The target was a glycosyltransferase family 2 protein from Klebsiella.

Target sequence: MSVSIIIPVYNVSSYLEEAINSVLEQISKNDEIIIVNDGSTDDSGEKIDCLYSNHPNVIIIHTTNYGLGGARNNGLKHATKEFVYYFDSDDILSPGLIESFYGFVE

Starting minibinder: MSKLERLYELLSKVIDGEVGEEDEGKRKELFRRYLSQLGGIIRKPKITIEDVKKIKNEEDREKAVEKLIEENAVITKEDFKKLLKKLQ

Structure prediction before any mutation:
């Protein structure tokens, strides 16, 4: 079982590191994170590249601004896993969440 | 045991390890938070982006994503209602 976690980003430089790191702490080798920078006007795009461009499970997509629905759709284009998780870039993933989900669907 | 009962027990174990049984208010808050996050996990939609890209209005694109989430939900709205009743 594997999940593509889609994280839309738009002008959330202050929140994105804590949010994305909470997801990275829970994924396995078979999971993927798709970060969609939806045309941010702050330094969110540079920060994502600096922090995550070398991570083997992270795919970074930079686009012009399409809004939340457009960013989610753009992320879906790149999703390759059985499940998709639309995760907000200003949220913190609750501990054990992904494991609990896999236990539920097993 | 039903899948919903199993999920309730799995979440209860995680949350009990976090707050203990004595803080019922905090326990209910965390349970709702976990359920909200689990609702964001769906089966990968079978429709392509091409089917949705004719939608030019942002609000309509958001509604299309909400529909994809509902149509591909692993934990349905009815499932959430049943789980929330157990919190009473």
């Amino acid at each position: 079982m594997s999940v593509s976690i889609i994280i839309p980003v738009y002008n959330v430089s202050s929140y994105l590191e804590e949010a994305i790191n909470s997801v990275l702490e829970q994924i396995s080798k078979n999971d993927e994170i798709i970060i969609v920078n939806d045309g941010s006007t702050d330094d969110s795009g540079e920060k994502i590249d600096c922090l995550y461009s070398n991570h083997p499970n992270v795919i970074i997509i930079h686009t012009t601004n399409y809004g939340l629905g457009g960013a989610r759709n753009n992320g879906l284009k790149h999703a390759t896993k059985e499940f998709v998780y639309y995760f907000d870039s200003d949220d913190i993933l609750s501990p054990g969440l992904i494991e609990s989900f896999y236990g539920f669907v097993e | 045991m039903s899948k919903l009962e199993r999920l309730y027990e799995l979440l209860s174990k995680v949350i009990d390890g976090e707050v203990g049984e004595e803080d019922e208010g905090k326990r209910k808050e965390l349970f709702r938070r976990y359920l909200s996050q689990l609702g964001g996990i769906i089966r990968k939609p079978k429709i392509t982006i091409e089917d949705v890209k004719k939608i030019k209005n942002e609000e309509d694109r958001e509604k299309a994503v909400e529909k994809l989430i509902e149509e591909n939900a692993v934990i349905t709205k009815e499932d959430f209602k049943k789980l929330l009743k157990k919190l009473q």

All structures and binding outcomes here were computed predictions, and none was measured.

The first candidate was L10Y+K44F+E62D. Binder L10 had rested on target G103, K44 had hydrogen-bonded to the backbone of target A79 and E82 and touched V84, and E62 had grazed target L68 and G69. The calculation strongly disfavored the combination. No reliable bound arrangement emerged, so contacts could not explain the loss, and no single substitution could be blamed.

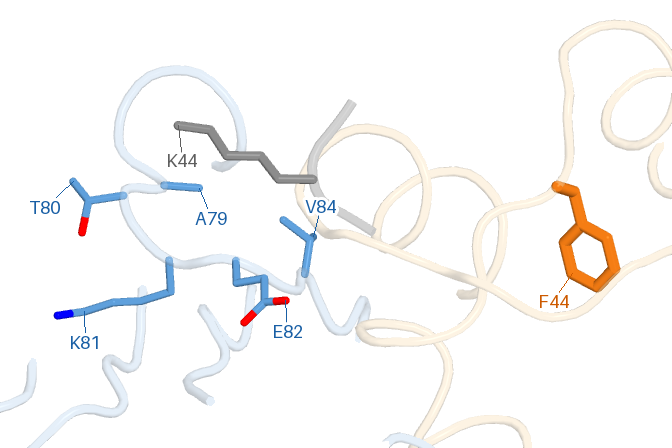
K44F overlaid on the earlier pose near target A79, E82 and V84, with the old side chain gray, the new one orange and target residues blue. Each close-up shows one of several predicted models, with close polar atoms joined by dashes; only those that persist from model to model count as bonds in the text.

Next came V14P+R33K+E62P. Binder V14 and E62 had made only marginal contacts, whereas R33 had formed a salt bridge with target D91 and hydrogen bonds to S94 and the I92 backbone. This candidate scored below the start. Lysine kept the D91 and I92 interactions but lost S94, and binder G40 lost its backbone bond to target Y86. Prolines, lacking a backbone NH, may also have disturbed both helices.

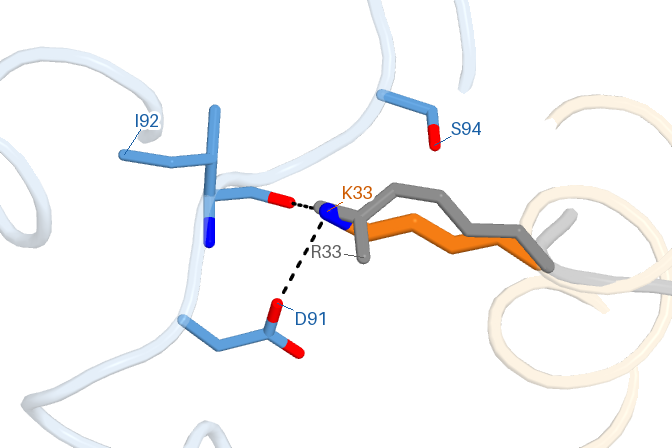
R33K beside target D91, I92 and S94.

I49D replaced an isoleucine lying against target N73 and K77. Predicted binding was essentially unchanged. Aspartate only brushed K77, suggesting that the original packing had contributed little.

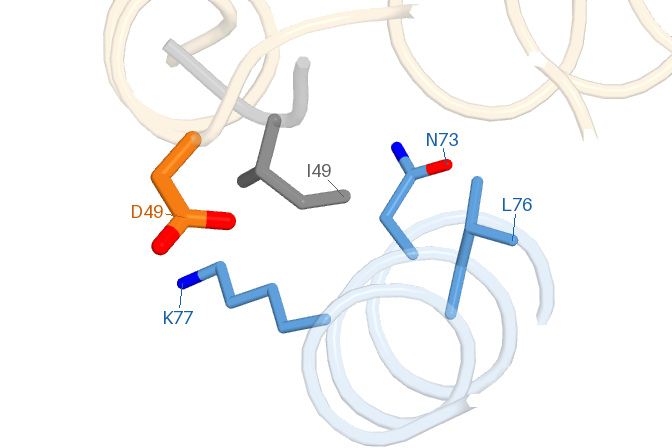
I49D near target N73, L76 and K77.

K44R+I49Y+R61K altered the binder lysine beside target A79, E82 and V84, the isoleucine on target N73 and K77, and an arginine bonded to the target Y66 backbone. It scored about level with the start. Binder R44 additionally reached target T80 and K81, Y49 lay on target K77, and K61 kept the backbone bond. New contacts thus brought no net benefit.

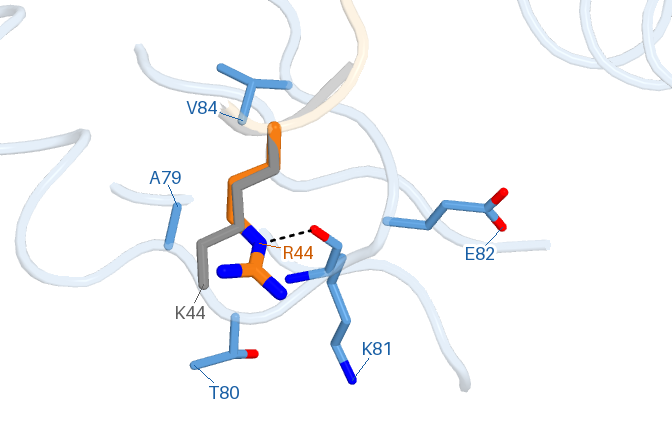
K44R alongside target A79 to E82 and V84.

I42F changed a binder strand residue that paired with the backbone of target V84 and also packed against that residue. The substitution was predicted to impair binding. The backbone bond survived but the packing did not, and a new salt bridge from binder R43 to target E82 failed to compensate. Compact, β-branched isoleucine probably fitted here better than a ring.

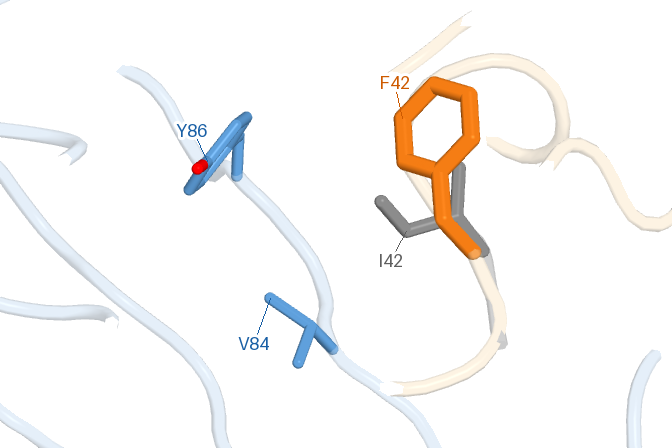
I42F with target V84 and Y86.

E18D shortened a glutamate that skimmed target P95. The calculation showed no real preference. Aspartate kept both the charge and the faint contact, as might be expected of a conservative change at the periphery.

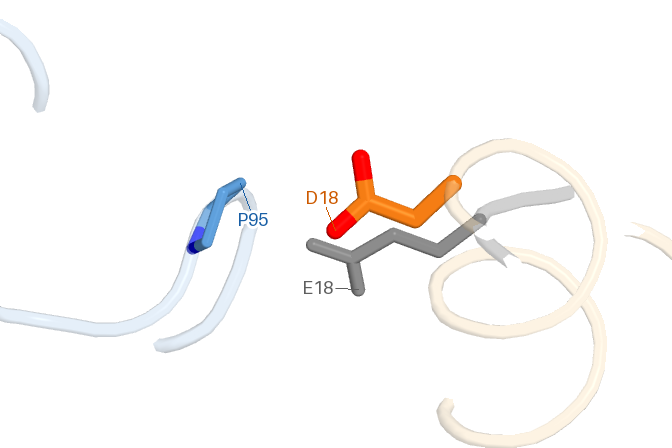
E18D next to target P95.

In K3M+I75Y, both original residues had leaned on target F104. The pair was disfavored by the calculation. Both replacements still touched F104, and binder L10 joined them, so the contacts did not explain the decline.

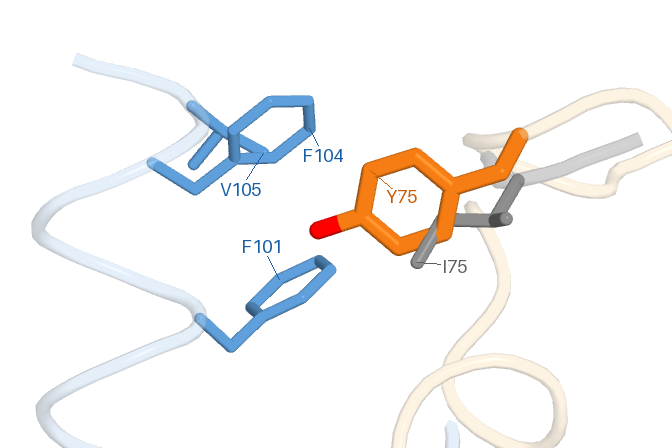
I75Y near target F101, F104 and V105.

L38E+I69L replaced a leucine seated on target L97 and F101 and an isoleucine against target Y86. It scored far below the start, and the binder could not be placed with confidence. Burying a carboxylate in a hydrophobic patch was a plausible cause, although L38E was never tested alone.

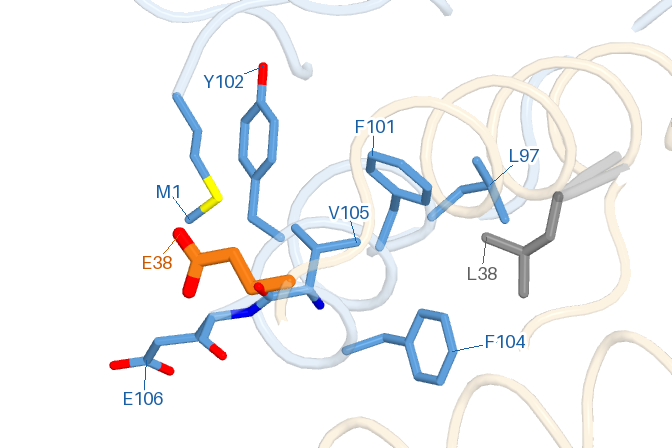
L38E overlaid on the earlier pose, near target L97 and F101.

In L11A+Q37L, binder L11 had scarcely reached target S100. Binder Q37 had hydrogen-bonded to target Y85, D91, I92 and S94 while packing against L93 and L97. The calculation predicted greatly impaired binding. Binder A11 had no lasting contact, L37 retained only target L97, and binder Y34 lost its hold on target P95. The likeliest cause, though not isolated, was the loss of glutamine's amide, which can both donate and accept hydrogen bonds.

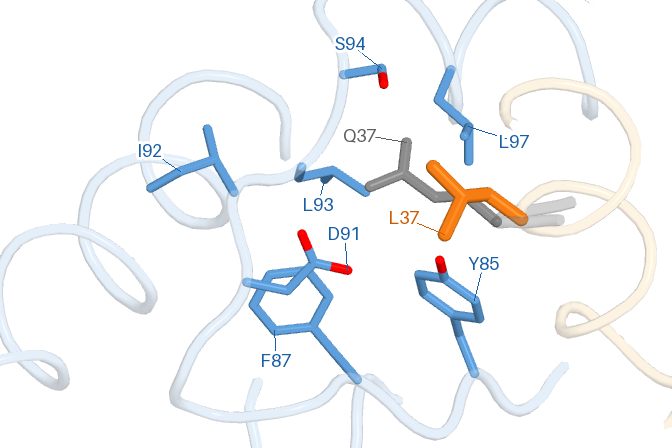
Q37L among target Y85, D91, I92, S94 and L97.

L11M+L38M+E58S changed the leucine near target S100, the leucine on target L97 and F101, and a glutamate against target G67. Predicted binding held roughly steady. Binder M11 and S58 made no stable contact, while M38 kept both hydrophobic partners and added target S100. Methionine apparently preserved the nonpolar character that glutamate had lacked at position 38.

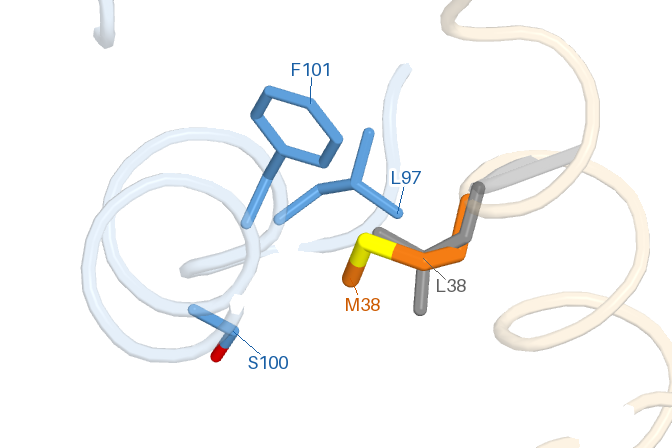
L38M with target L97, S100 and F101.

Y34K+V74N replaced a tyrosine on target S94 and P95 and a valine among target F83, F101 and F104. It was neither favored nor disfavored, leaving the start as the running best. Binder K34 kept tyrosine's hydrogen bond to the target P95 backbone, and N74 rested on target F101 and V105, perhaps preserving enough of each original role.

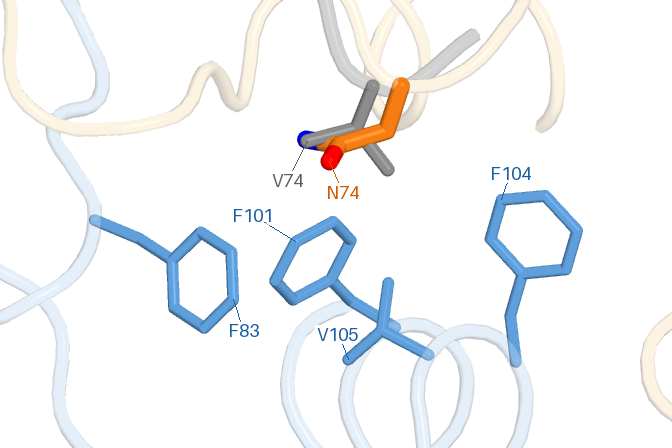
V74N amid target F83, F101, F104 and V105.

G40Q added a side chain where glycine had offered only a backbone hydrogen bond to target Y86. It was predicted to improve binding and became the running best. Glutamine kept that bond and packed against target Y85, while binder Y34 gained contact with target L97. The extra packing probably helped, and replacing flexible glycine may also have steadied the helix.

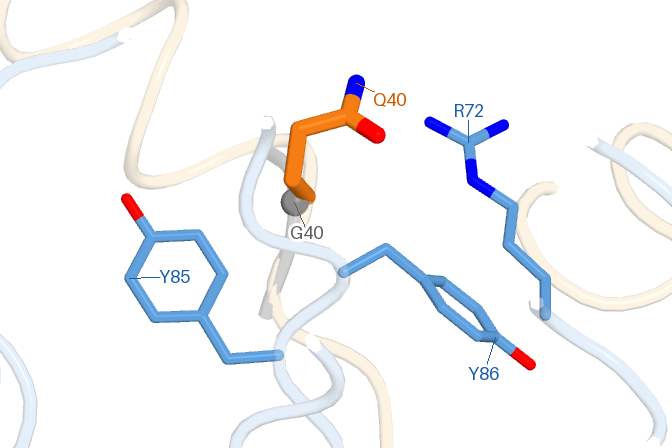
G40Q beside target R72, Y85 and Y86.

On that background, L4F+Q40M exchanged a leucine grazing target F104 and the new glutamine at target Y85 and Y86. It scored on a par with the running best, so Q40 stayed. Binder F4 found no steady partner, while M40 kept the backbone bond and lay against both target tyrosines. Position 40 therefore seemed to benefit from packing more than from the amide itself.

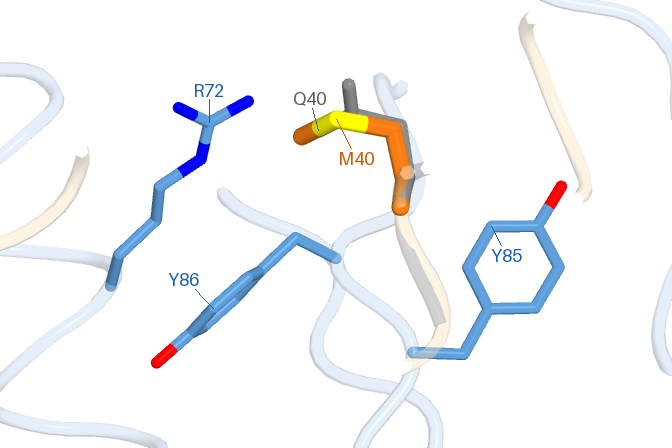
Q40M near target R72, Y85 and Y86.

Y34K was then tried alone, removing a ring that touched target S94, P95 and L97. The prediction hardly moved, and tyrosine was retained. Lysine bonded to target S94 and the P95 backbone and touched L97, but binder R33 and Q37 each lost a bond to target S94. Gains and losses may have cancelled.

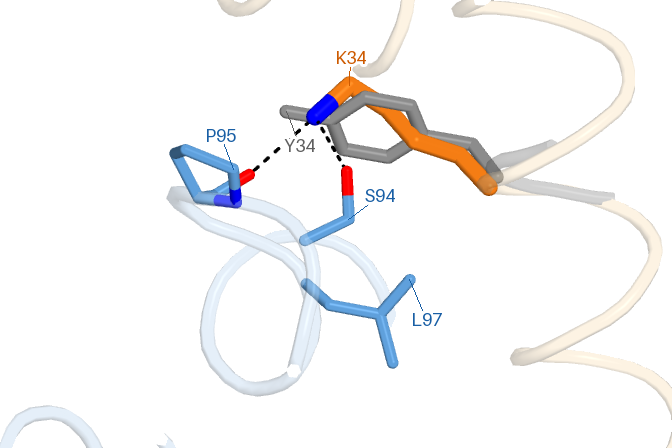
Y34K with target S94, P95 and L97.

L10R+I49Q replaced the leucine on target G103 and an isoleucine that, in the running best, touched and hydrogen-bonded to target N73. The calculation favored the pair, and both were carried forward. Binder R10 packed against target S100, Q49 had no persistent contact, and binder E62 gained a bond to the target G69 backbone. Polar side chains may have suited these positions, but their contributions could not be separated.

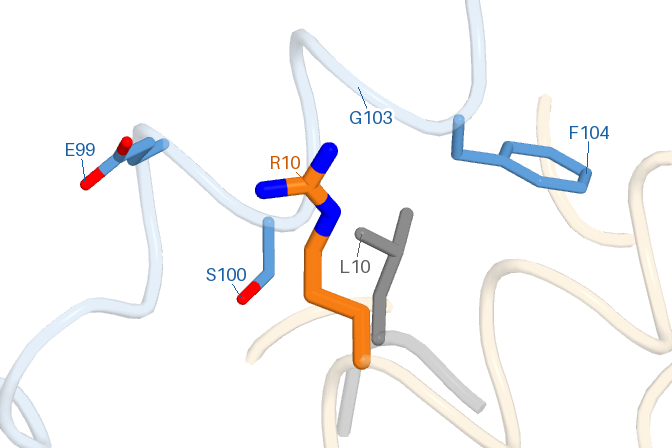
L10R near target E99, S100, G103 and F104.

V52L+K53D+K56Q changed binder residues that had lacked any steady target contact. This candidate scored above the running best and replaced it. Binder L52 reached target N73, L76 and K77, D53 formed a salt bridge with target K77, and Q56 remained unengaged. Binder E58 also gained backbone partners at target L68, G69 and G70. A longer hydrophobic side chain and a complementary charge plausibly extended the interface, though neither was tested alone.

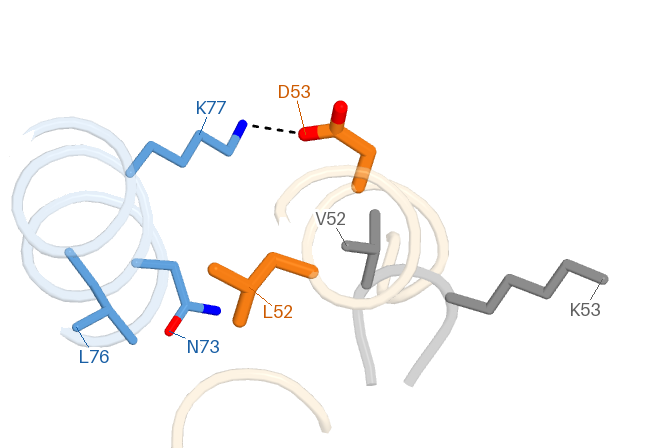
V52L and K53D beside target N73, L76 and K77.

E62D shortened a glutamate that now only brushed target L68 and G69. It scored much like the running best and was not kept. Aspartate bonded to the target G69 backbone, but binder E58 lost its bonds to the same stretch, suggesting that the acidic side chains competed for one site.

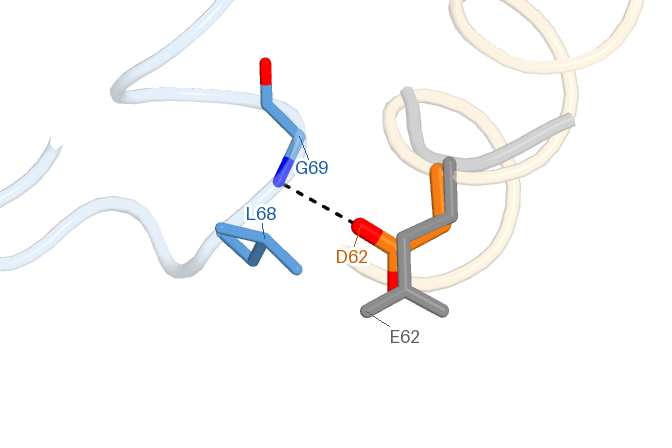
E62D next to target L68 and G69.

The best design overall carried L10R+G40Q+I49Q+V52L+K53D+K56Q. It scored far above the start, with a confidently predicted interface.

Final sequence: MSKLERLYERLSKVIDGEVGEEDEGKRKELFRRYLSQLGQIIRKPKITQEDLDKIQNEEDREKAVEKLIEENAVITKEDFKKLLKKLQ

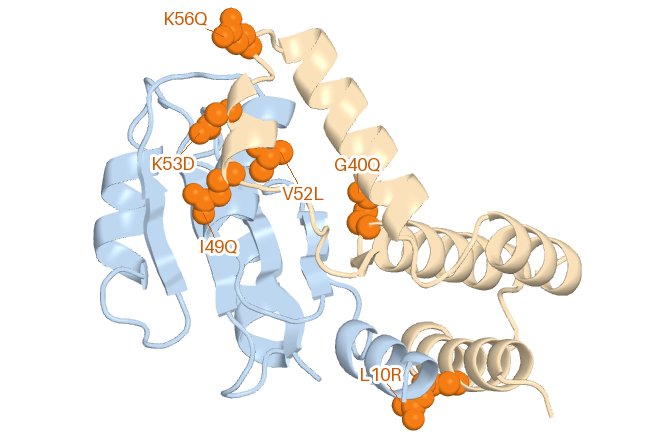
The final complex, with the target pale blue, the binder pale orange and side chains that differ from the start as orange spheres.

Taken together, the predictions favored a binder with polar anchors, Q37 and R33, facing the target's D91 to S94 loop, next to a nonpolar leucine or methionine at position 38 for target L97 and F101. Along the target strand, they favored backbone pairing supported by side-chain packing: isoleucine at binder position 42, and glutamine or methionine rather than glycine at 40. Farther out, they favored binder R10 with Q49, and the combination that placed L52 and D53 against the target helix bearing K77. Binder positions 18, 34 and 49 tolerated the changes tried.

The predictions argued directly against phenylalanine at binder position 42. With less certainty, since these came in combinations, they also argued against losing the amide at 37, burying an acid at 38, putting prolines in helices, and using K3M+I75Y or L10Y+K44F+E62D.